Scientist: A phenylalanine stands out at this site, on a 4Fe-4S dicluster domain-containing protein from a Dehalococcoidia bacterium.

The target sequence is MAKILIVNASECTGCGACELACSMRNVGEFNPSRSRIQIVSLESDFFRLPVVCSQCYKPPCAAICPTGAITRDEATGIVEVSKEKCDGCRMCEEACPFGNIFFSEQEQKAVKCELCGGDPQCVLFCATKALEFREPEAKTAGKRRALAEKLKEVYQLQAV

The starting minibinder is GDIEDLIIRFFKELKELKDEGNKEEVIEAYRRIMRILMRDYGMDPNDPYFELFQKLYIYLIMN

Computed backbone of the complex, before any changes:
């Protein structure tokens, strides 16, 4: 089962290390505005949310791409942009509801988080558990049991 | 003064660990150091001085 980047917003201190690491790795400079992960602060100042591409199973950005430049690697789950095939049309920006793919003026191509090829630097430099890179837990086992109990009740009611 | 001396000692610690080649140990030391600076010394994430230390440490570890 492929590893995914997990966000635990309650653990985020807002320190910005993830943005620094991401921009240094992917752009070659410490520049949070060009980071592919960005911390969004809400008006209350107490809620910080690292916003980063979730590597969708059926990515809208891939679906809209007219050149087929955006593909999902089945083994890793990483959604990648081929610089060879990308023509810079920017249609993918409109397709992503979270703004997690955008046009790079420097490259003249679409760029997005690609998990650093399986070694996400944002996770490495996160001092807390706000960012993790691991296989998803079956933490829904309790939710599945609760759903099963509800369905059992519904069928019993309908049988009346 | 004293906080600057601590930052320099942490930098040297990270550099020694990096030179020994154990990436996992370097990362864990970095995480511990950052938690110390934020929790024990109360450094504000929005402080430009704190950001400078982050850049120094991240740059060292990456390069």
């Amino acid at each position: 089962m492929a590893k995914i980047l997990i966000v635990n917003a309650s653990e985020c201190t807002g320190c910005g290390a993830c943005e620094l690491a991401c921009s240094m790795r992917n752009v070659g400079e410490f520049n949070p505005s060009r980071s592919r992960i960005q911390i969004v602060s809400l008006e209350s100042d107490f809620f910080r949310l690292p916003v980063v591409c979730s590597q969708c199973y059926k990515p809208p950005c891939a679906a809209i791409c007219p050149t087929g430049a955006i593909t999902r690697d089945e083994a890793t789950g990483i959604v990648e942009v081929s610089k060879e095939k990308c023509d810079g049309c920017r249609m993918c920006e409109e397709a992503c509801p979270f703004g997690n793919i955008f046009f790079s003026e420097q490259e003249q191509k679409a760029v997005k988080c690609e998990l650093c090829g399986g070694d996400p630097q944002c996770v490495l430099f996160c001092a807390t558990k706000a960012l993790e890179f691991r296989e998803p837990e079956a933490k829904t086992a309790g939710k599945r049991r609760a759903l099963a109990e509800k369905l059992k009740e519904v069928y019993q009611l309908q049988a009346v | 003064g004293d906080i600057e001396d601590l930052i320099i000692r942490f930098f040297k610690e990270l550099k020694e660990l990096k030179d020994e080649g154990n990436k996992e140990e370097v990362i864990e030391a970095y995480r511990r150091i950052m938690r110390i600076l934020m929790r024990d010394y109360g450094m504000d994430p929005n402080d430009p001085y704190f950001e400078l230390f982050q850049k120094l440490y991240i740059y060292l570890i990456m390069n």

How do they meet?

Colleague: Every structure and binding effect here, however plausible, is computed rather than measured. That phenylalanine, target F125, touches binder I27 and Y30 from helix 2, and I58, I61 and M62 from helix 3. Helix 3 also covers target L20, A21 and F30, while binder R31 and R35 hydrogen-bond to the target backbone at V123, L124, C126 and A127.

Scientist: What does R35W do, in helix 2?

Colleague: It underperforms badly in silico. Arginine bonded to the backbone of target A127, whereas tryptophan lies against target V40, L42, L49, V51 and F98 in a different pose. The large aromatic ring may favor another hydrophobic patch.

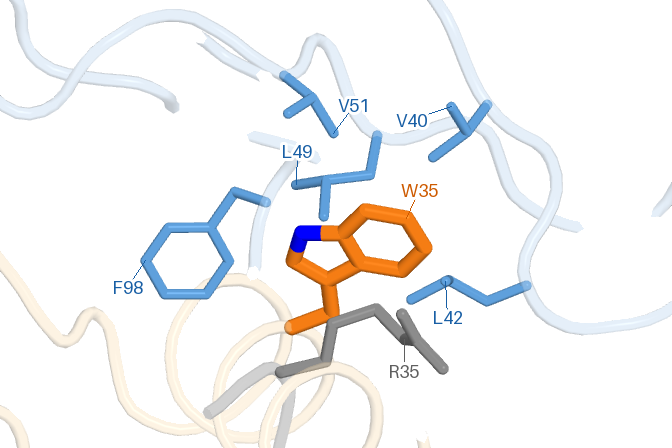
R35W, with the old binder laid onto the new pose near target V40, L42, L49, V51 and F98; old side chains are gray, new ones orange and target residues blue. Each close-up shows one of several predicted models, with close polar atoms joined by dashes; the discussion ignores those that don't recur across predictions.

Scientist: And N46Q/M62W, in the loop and helix 3?

Colleague: That mutant is predicted to bind far more weakly. Binder Q46 only grazes target G14. W62 keeps methionine's contacts and adds a hydrogen bond to target Q121, but binder I58 loses target A17. The bulky ring may shift helix 3, though neither substitution is isolated.

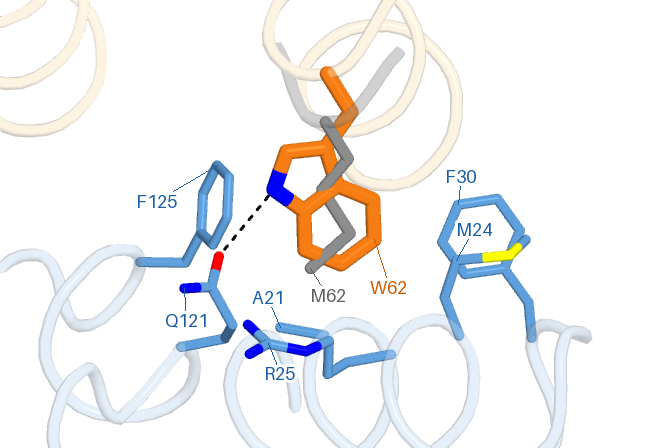
M62W beside target A21, M24, Q121 and F125.

Scientist: What about R39A/N46M, in helix 2 and the loop?

Colleague: A large predicted loss. Binder R39 only brushed target T128, and neither new residue makes steady contact. Elsewhere, binder R31 loses its bond to target L124 and R35 its bond to A127, although M34 and Y57 gain packing. The effect may be indirect.

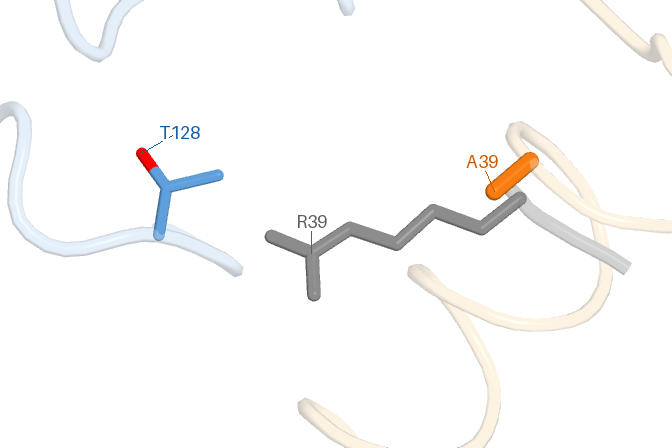
R39A near target T128.

Scientist: How does P45R/K55M fare?

Colleague: It is predicted to bind better and becomes the baseline. In the binder's loop, proline rested on target G14 and C15, while arginine forms a salt bridge with target E19. In helix 3, methionine keeps lysine's contacts with target L20 and F30, without bringing a charge to that hydrophobic surface. Either could help, even though binder R31 and R35 give up backbone bonds.

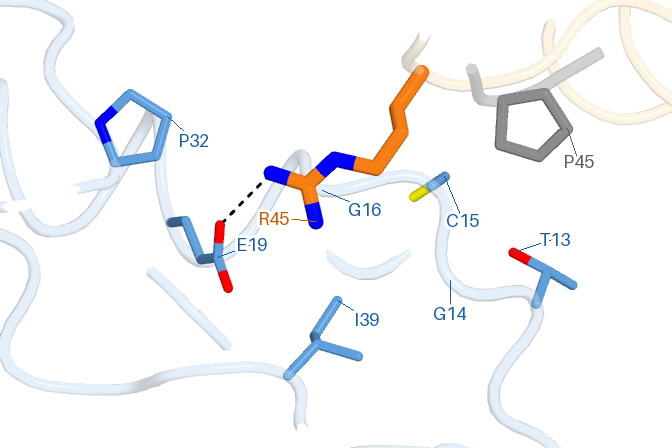
P45R with target G14, C15 and E19.

Scientist: Suppose that baseline takes R31P/R45A/M55E?

Colleague: Predicted binding is far worse, and no reliable pose emerges. Proline tends to disrupt a helix, alanine cannot bridge to target E19, and glutamate puts a charge where methionine met target L20 and F30. Any of these could be responsible.

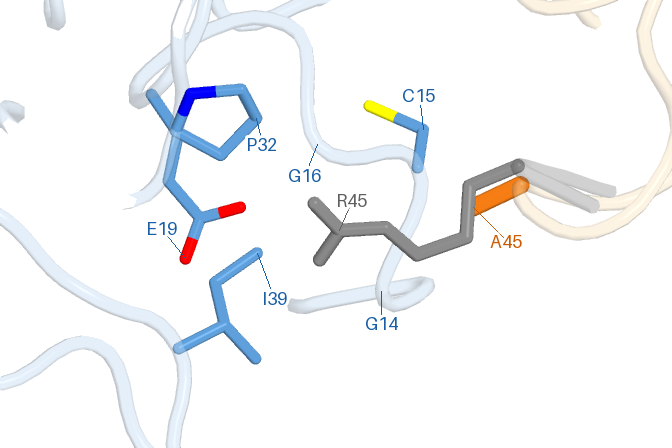
R45A near target G14, C15 and E19.

Scientist: And I27R/R31N, both in helix 2?

Colleague: The pair is expected to reduce affinity sharply. Binder R27 keeps isoleucine's contact with target L124 and adds backbone bonds to V123 and L124. N31 still touches target A127, but binder Y30 stops packing against target F125. The new bonds evidently don't make up for what changes around them.

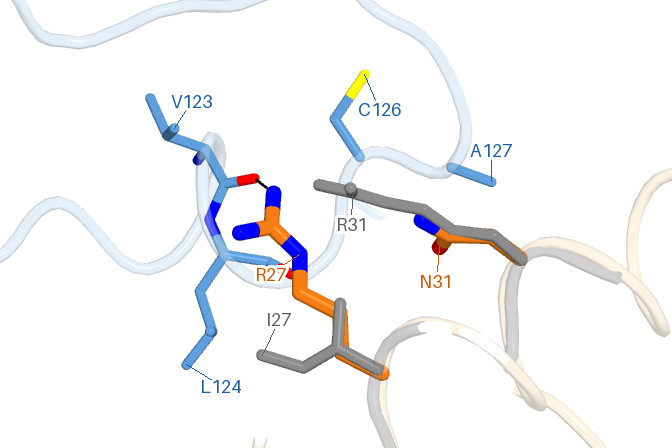
I27R and R31N beside target V123, L124, C126 and A127.

Scientist: What happens with M38D/I58W?

Colleague: It falls far below the baseline in silico, with no dependable pose. Binder M38, in helix 2, lay against target T13, and I58 sat among target L20, A21, F30 and F125. Tryptophan may be too big for that space, or aspartate a poor substitute for methionine's packing.

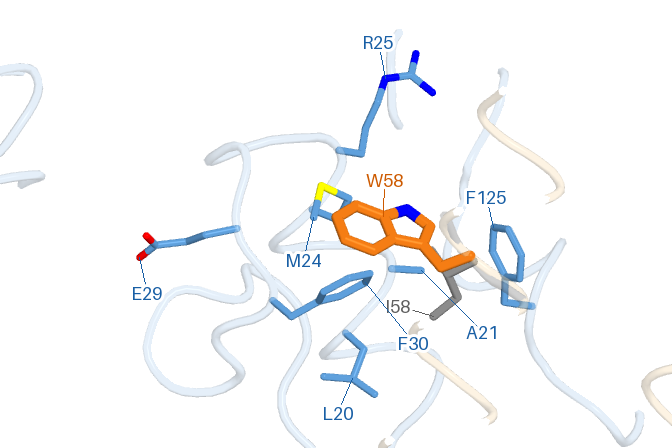
I58W laid onto the earlier pose, among target L20, A21, F30 and F125.

Scientist: What of Y57F alone, in helix 3?

Colleague: It outperforms the baseline in silico and is carried forward. Tyrosine touched target F125, while phenylalanine has no steady contact. However, binder R31 regains backbone bonds to target V123 and L124, and R35 to A127, as Y30 and M34 lose some packing. Removing the hydroxyl may let helix 2 settle differently.

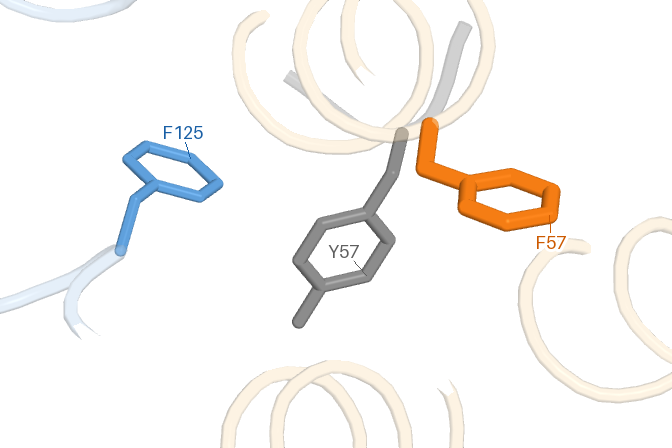
Y57F beside target F125.

Scientist: And Y30F/I58H/Y59R?

Colleague: A steep predicted loss, and the pose is uncertain. Binder Y30 had bonded to the backbone of target F125, I58 packed against its side chain, and Y59 against target F30. The mutant drops a hydroxyl and puts polar groups against hydrophobic surface, but those effects can't be separated.

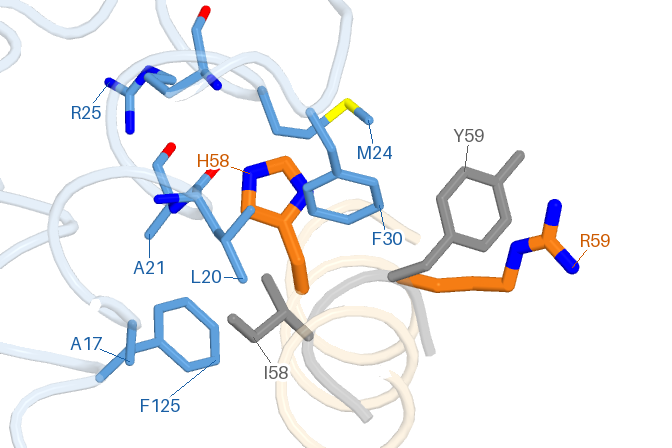
I58H and Y59R laid onto the earlier pose, near target A17, F30 and F125.

Scientist: Where does I8R/D44T/E51R land?

Colleague: It is expected to enhance affinity, so it is the new baseline. Binder positions 8, in helix 1, and 44, in the loop, make no steady target contact before or after. In helix 3, E51 only skimmed target L20, whereas arginine packs against it and bonds to the backbone of target C15. That is the likeliest contribution, though it isn't isolated. Binder M34 and F57 also gain packing, while I58 and M62 lose some.

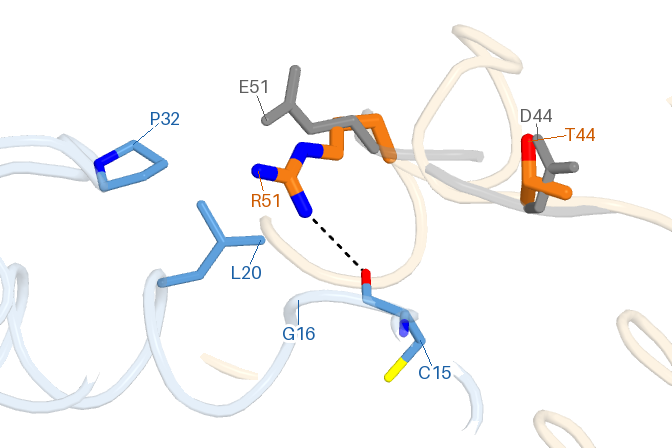
E51R and D44T, with target C15, G16, L20 and P32.

Scientist: What follows from R35D/R51E/I58V?

Colleague: This one is predicted to bind worse. Binder positions 35 and 51 lose their bonds to target A127 and C15, as acidic side chains cannot donate to backbone carbonyls. The smaller V58 keeps target A21, F30 and F125 but trades L20 for M24. All three may contribute.

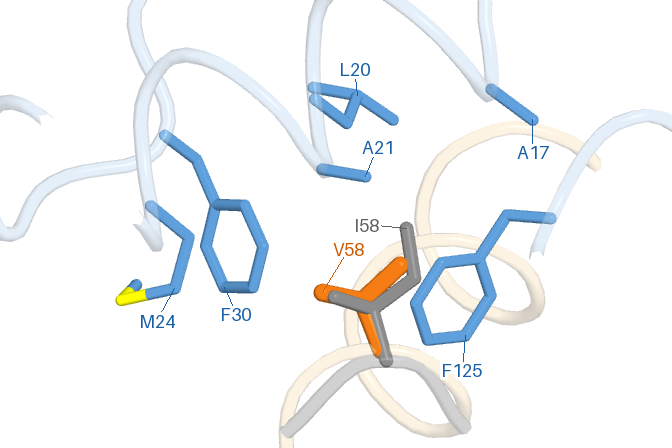
I58V among target L20, A21, M24, F30 and F125.

Scientist: And Q54F, in helix 3?

Colleague: Predicted binding is much weaker. Glutamine bonded to the backbone of target C15 and touched L20. Phenylalanine packs against target G16, A17 and L20 but cannot make that bond, and binder R51 loses both C15 and L20. The ring seems to displace two polar anchors at once.

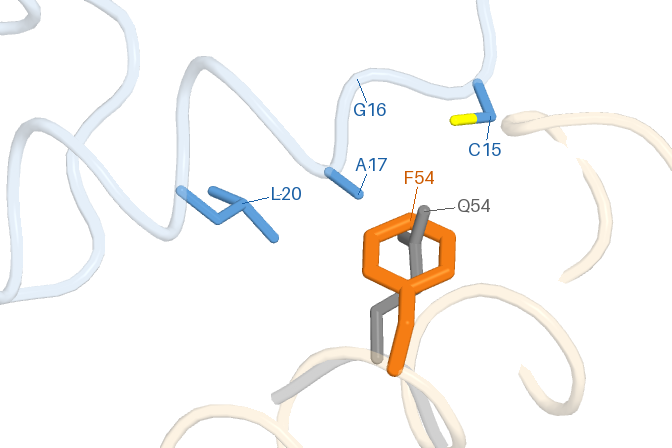
Q54F against target C15, G16, A17 and L20.

Scientist: How about D40E/P48R/I61M?

Colleague: It underperforms heavily in silico and yields no trustworthy pose. Binder I61 touched target F125, but D40 in helix 2 and P48 in helix 3 had no steady target contact, so the contacts explain little. Proline might help shape the start of its helix.

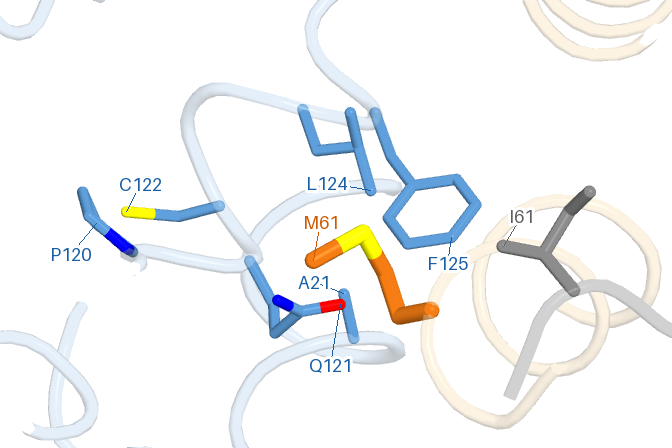
I61M laid onto the earlier pose, near target Q121, L124 and F125.

Scientist: And D5R/R31K/I61M?

Colleague: Predicted binding is essentially unchanged, and the baseline stays. Binder position 5, in helix 1, remains off the interface, and M61 still meets target F125. K31 keeps target A127 but lacks arginine's backbone bonds, so those appear dispensable in this combination.

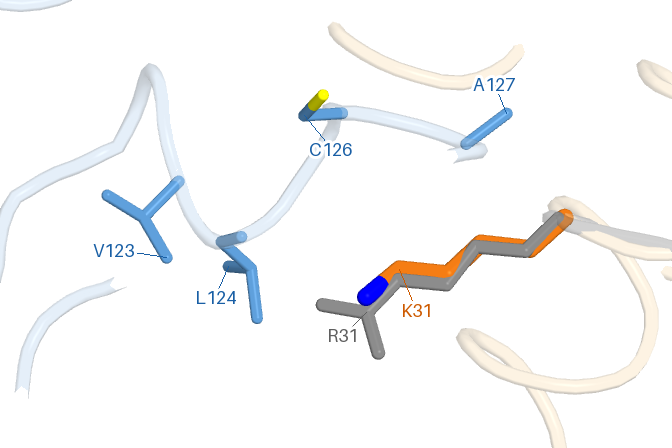
R31K beside target V123, L124, C126 and A127.

Scientist: What does I61M do by itself?

Colleague: It is level with the baseline in silico and isn't adopted. Either hydrophobic side chain packs against target F125. That points to D40E, P48R or their combination with it as the trouble in D40E/P48R/I61M.

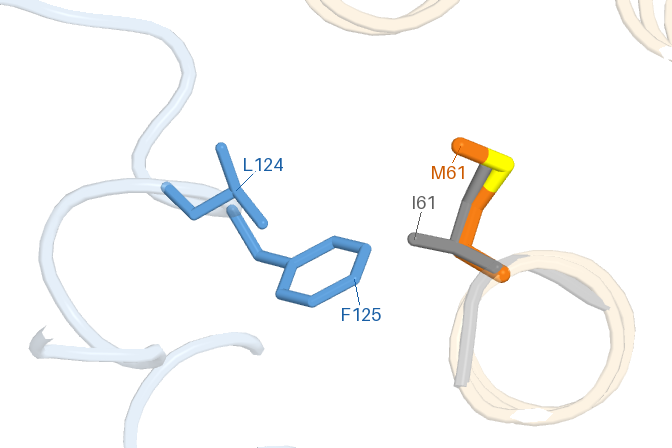
I61M beside target L124 and F125.

Scientist: And R31F?

Colleague: It is expected to reduce affinity. The ring lies against target F125, C126 and A127, but arginine's bonds to the V123, L124 and C126 backbone are gone. Since lysine was tolerated without them, a flexible, positively charged side chain may matter more than the bonds themselves.

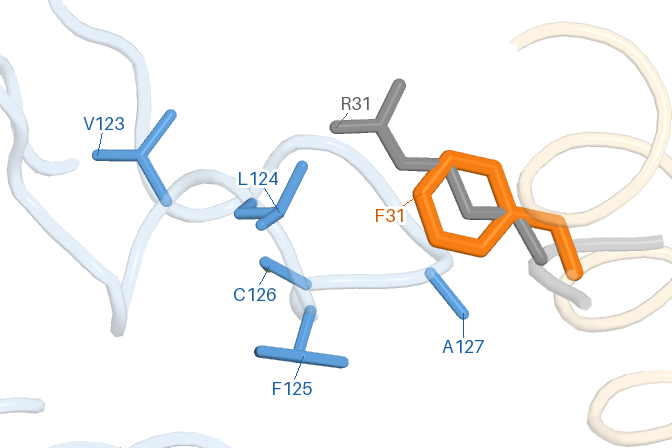
R31F along target V123, L124, F125, C126 and A127.

Scientist: What about Y30F/R31K?

Colleague: It is predicted to bind more weakly. The binder's new F30 packs against target F125 as tyrosine did, and K31 touches target C126 and A127 without arginine's bonds. Lysine's earlier tolerance casts suspicion on the missing hydroxyl, but it had different partners then, so that remains an inference.

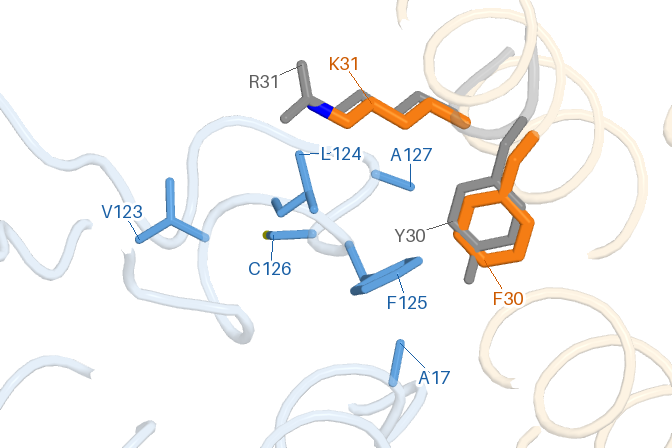
Y30F and R31K near target F125, C126 and A127.

Scientist: Which design comes out best overall?

Colleague: The one combining P45R/K55M, Y57F and I8R/D44T/E51R. It is predicted to bind far better than the start, with a confidently modelled interface.

Its sequence is GDIEDLIRRFFKELKELKDEGNKEEVIEAYRRIMRILMRDYGMTRNDPYFRLFQMLFIYLIMN

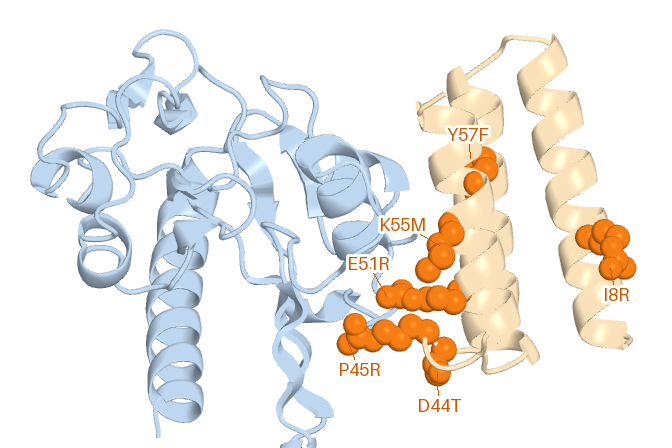
The final complex, with the target pale blue, the binder pale orange and side chains that differ from the start as orange spheres.

Scientist: So what does this target want from a binder?

Colleague: The predictions favor a hydrophobic center with polar anchors around it. Binder M55, I58, Y59 and M62 cover the patch around target L20, A21, M24 and F30. Binder Y30, F57, I58 and I61 surround target F125, with methionine doing equally well at 61.

At the edges, they favor hydrogen-bond donors facing the target backbone: binder R51 and Q54 for target C15, R35 for A127, and R31 for the stretch from V123 to C126, where lysine can sometimes serve. Binder R45 supplies a positive charge for target E19.

They disfavor aromatic replacements at binder positions 31, 35 and 54. With less certainty, since these came in combinations, they also argue against tryptophan at 58 or 62, polar residues at 58, acids at 35, 38, 51 or 55, and proline at 31.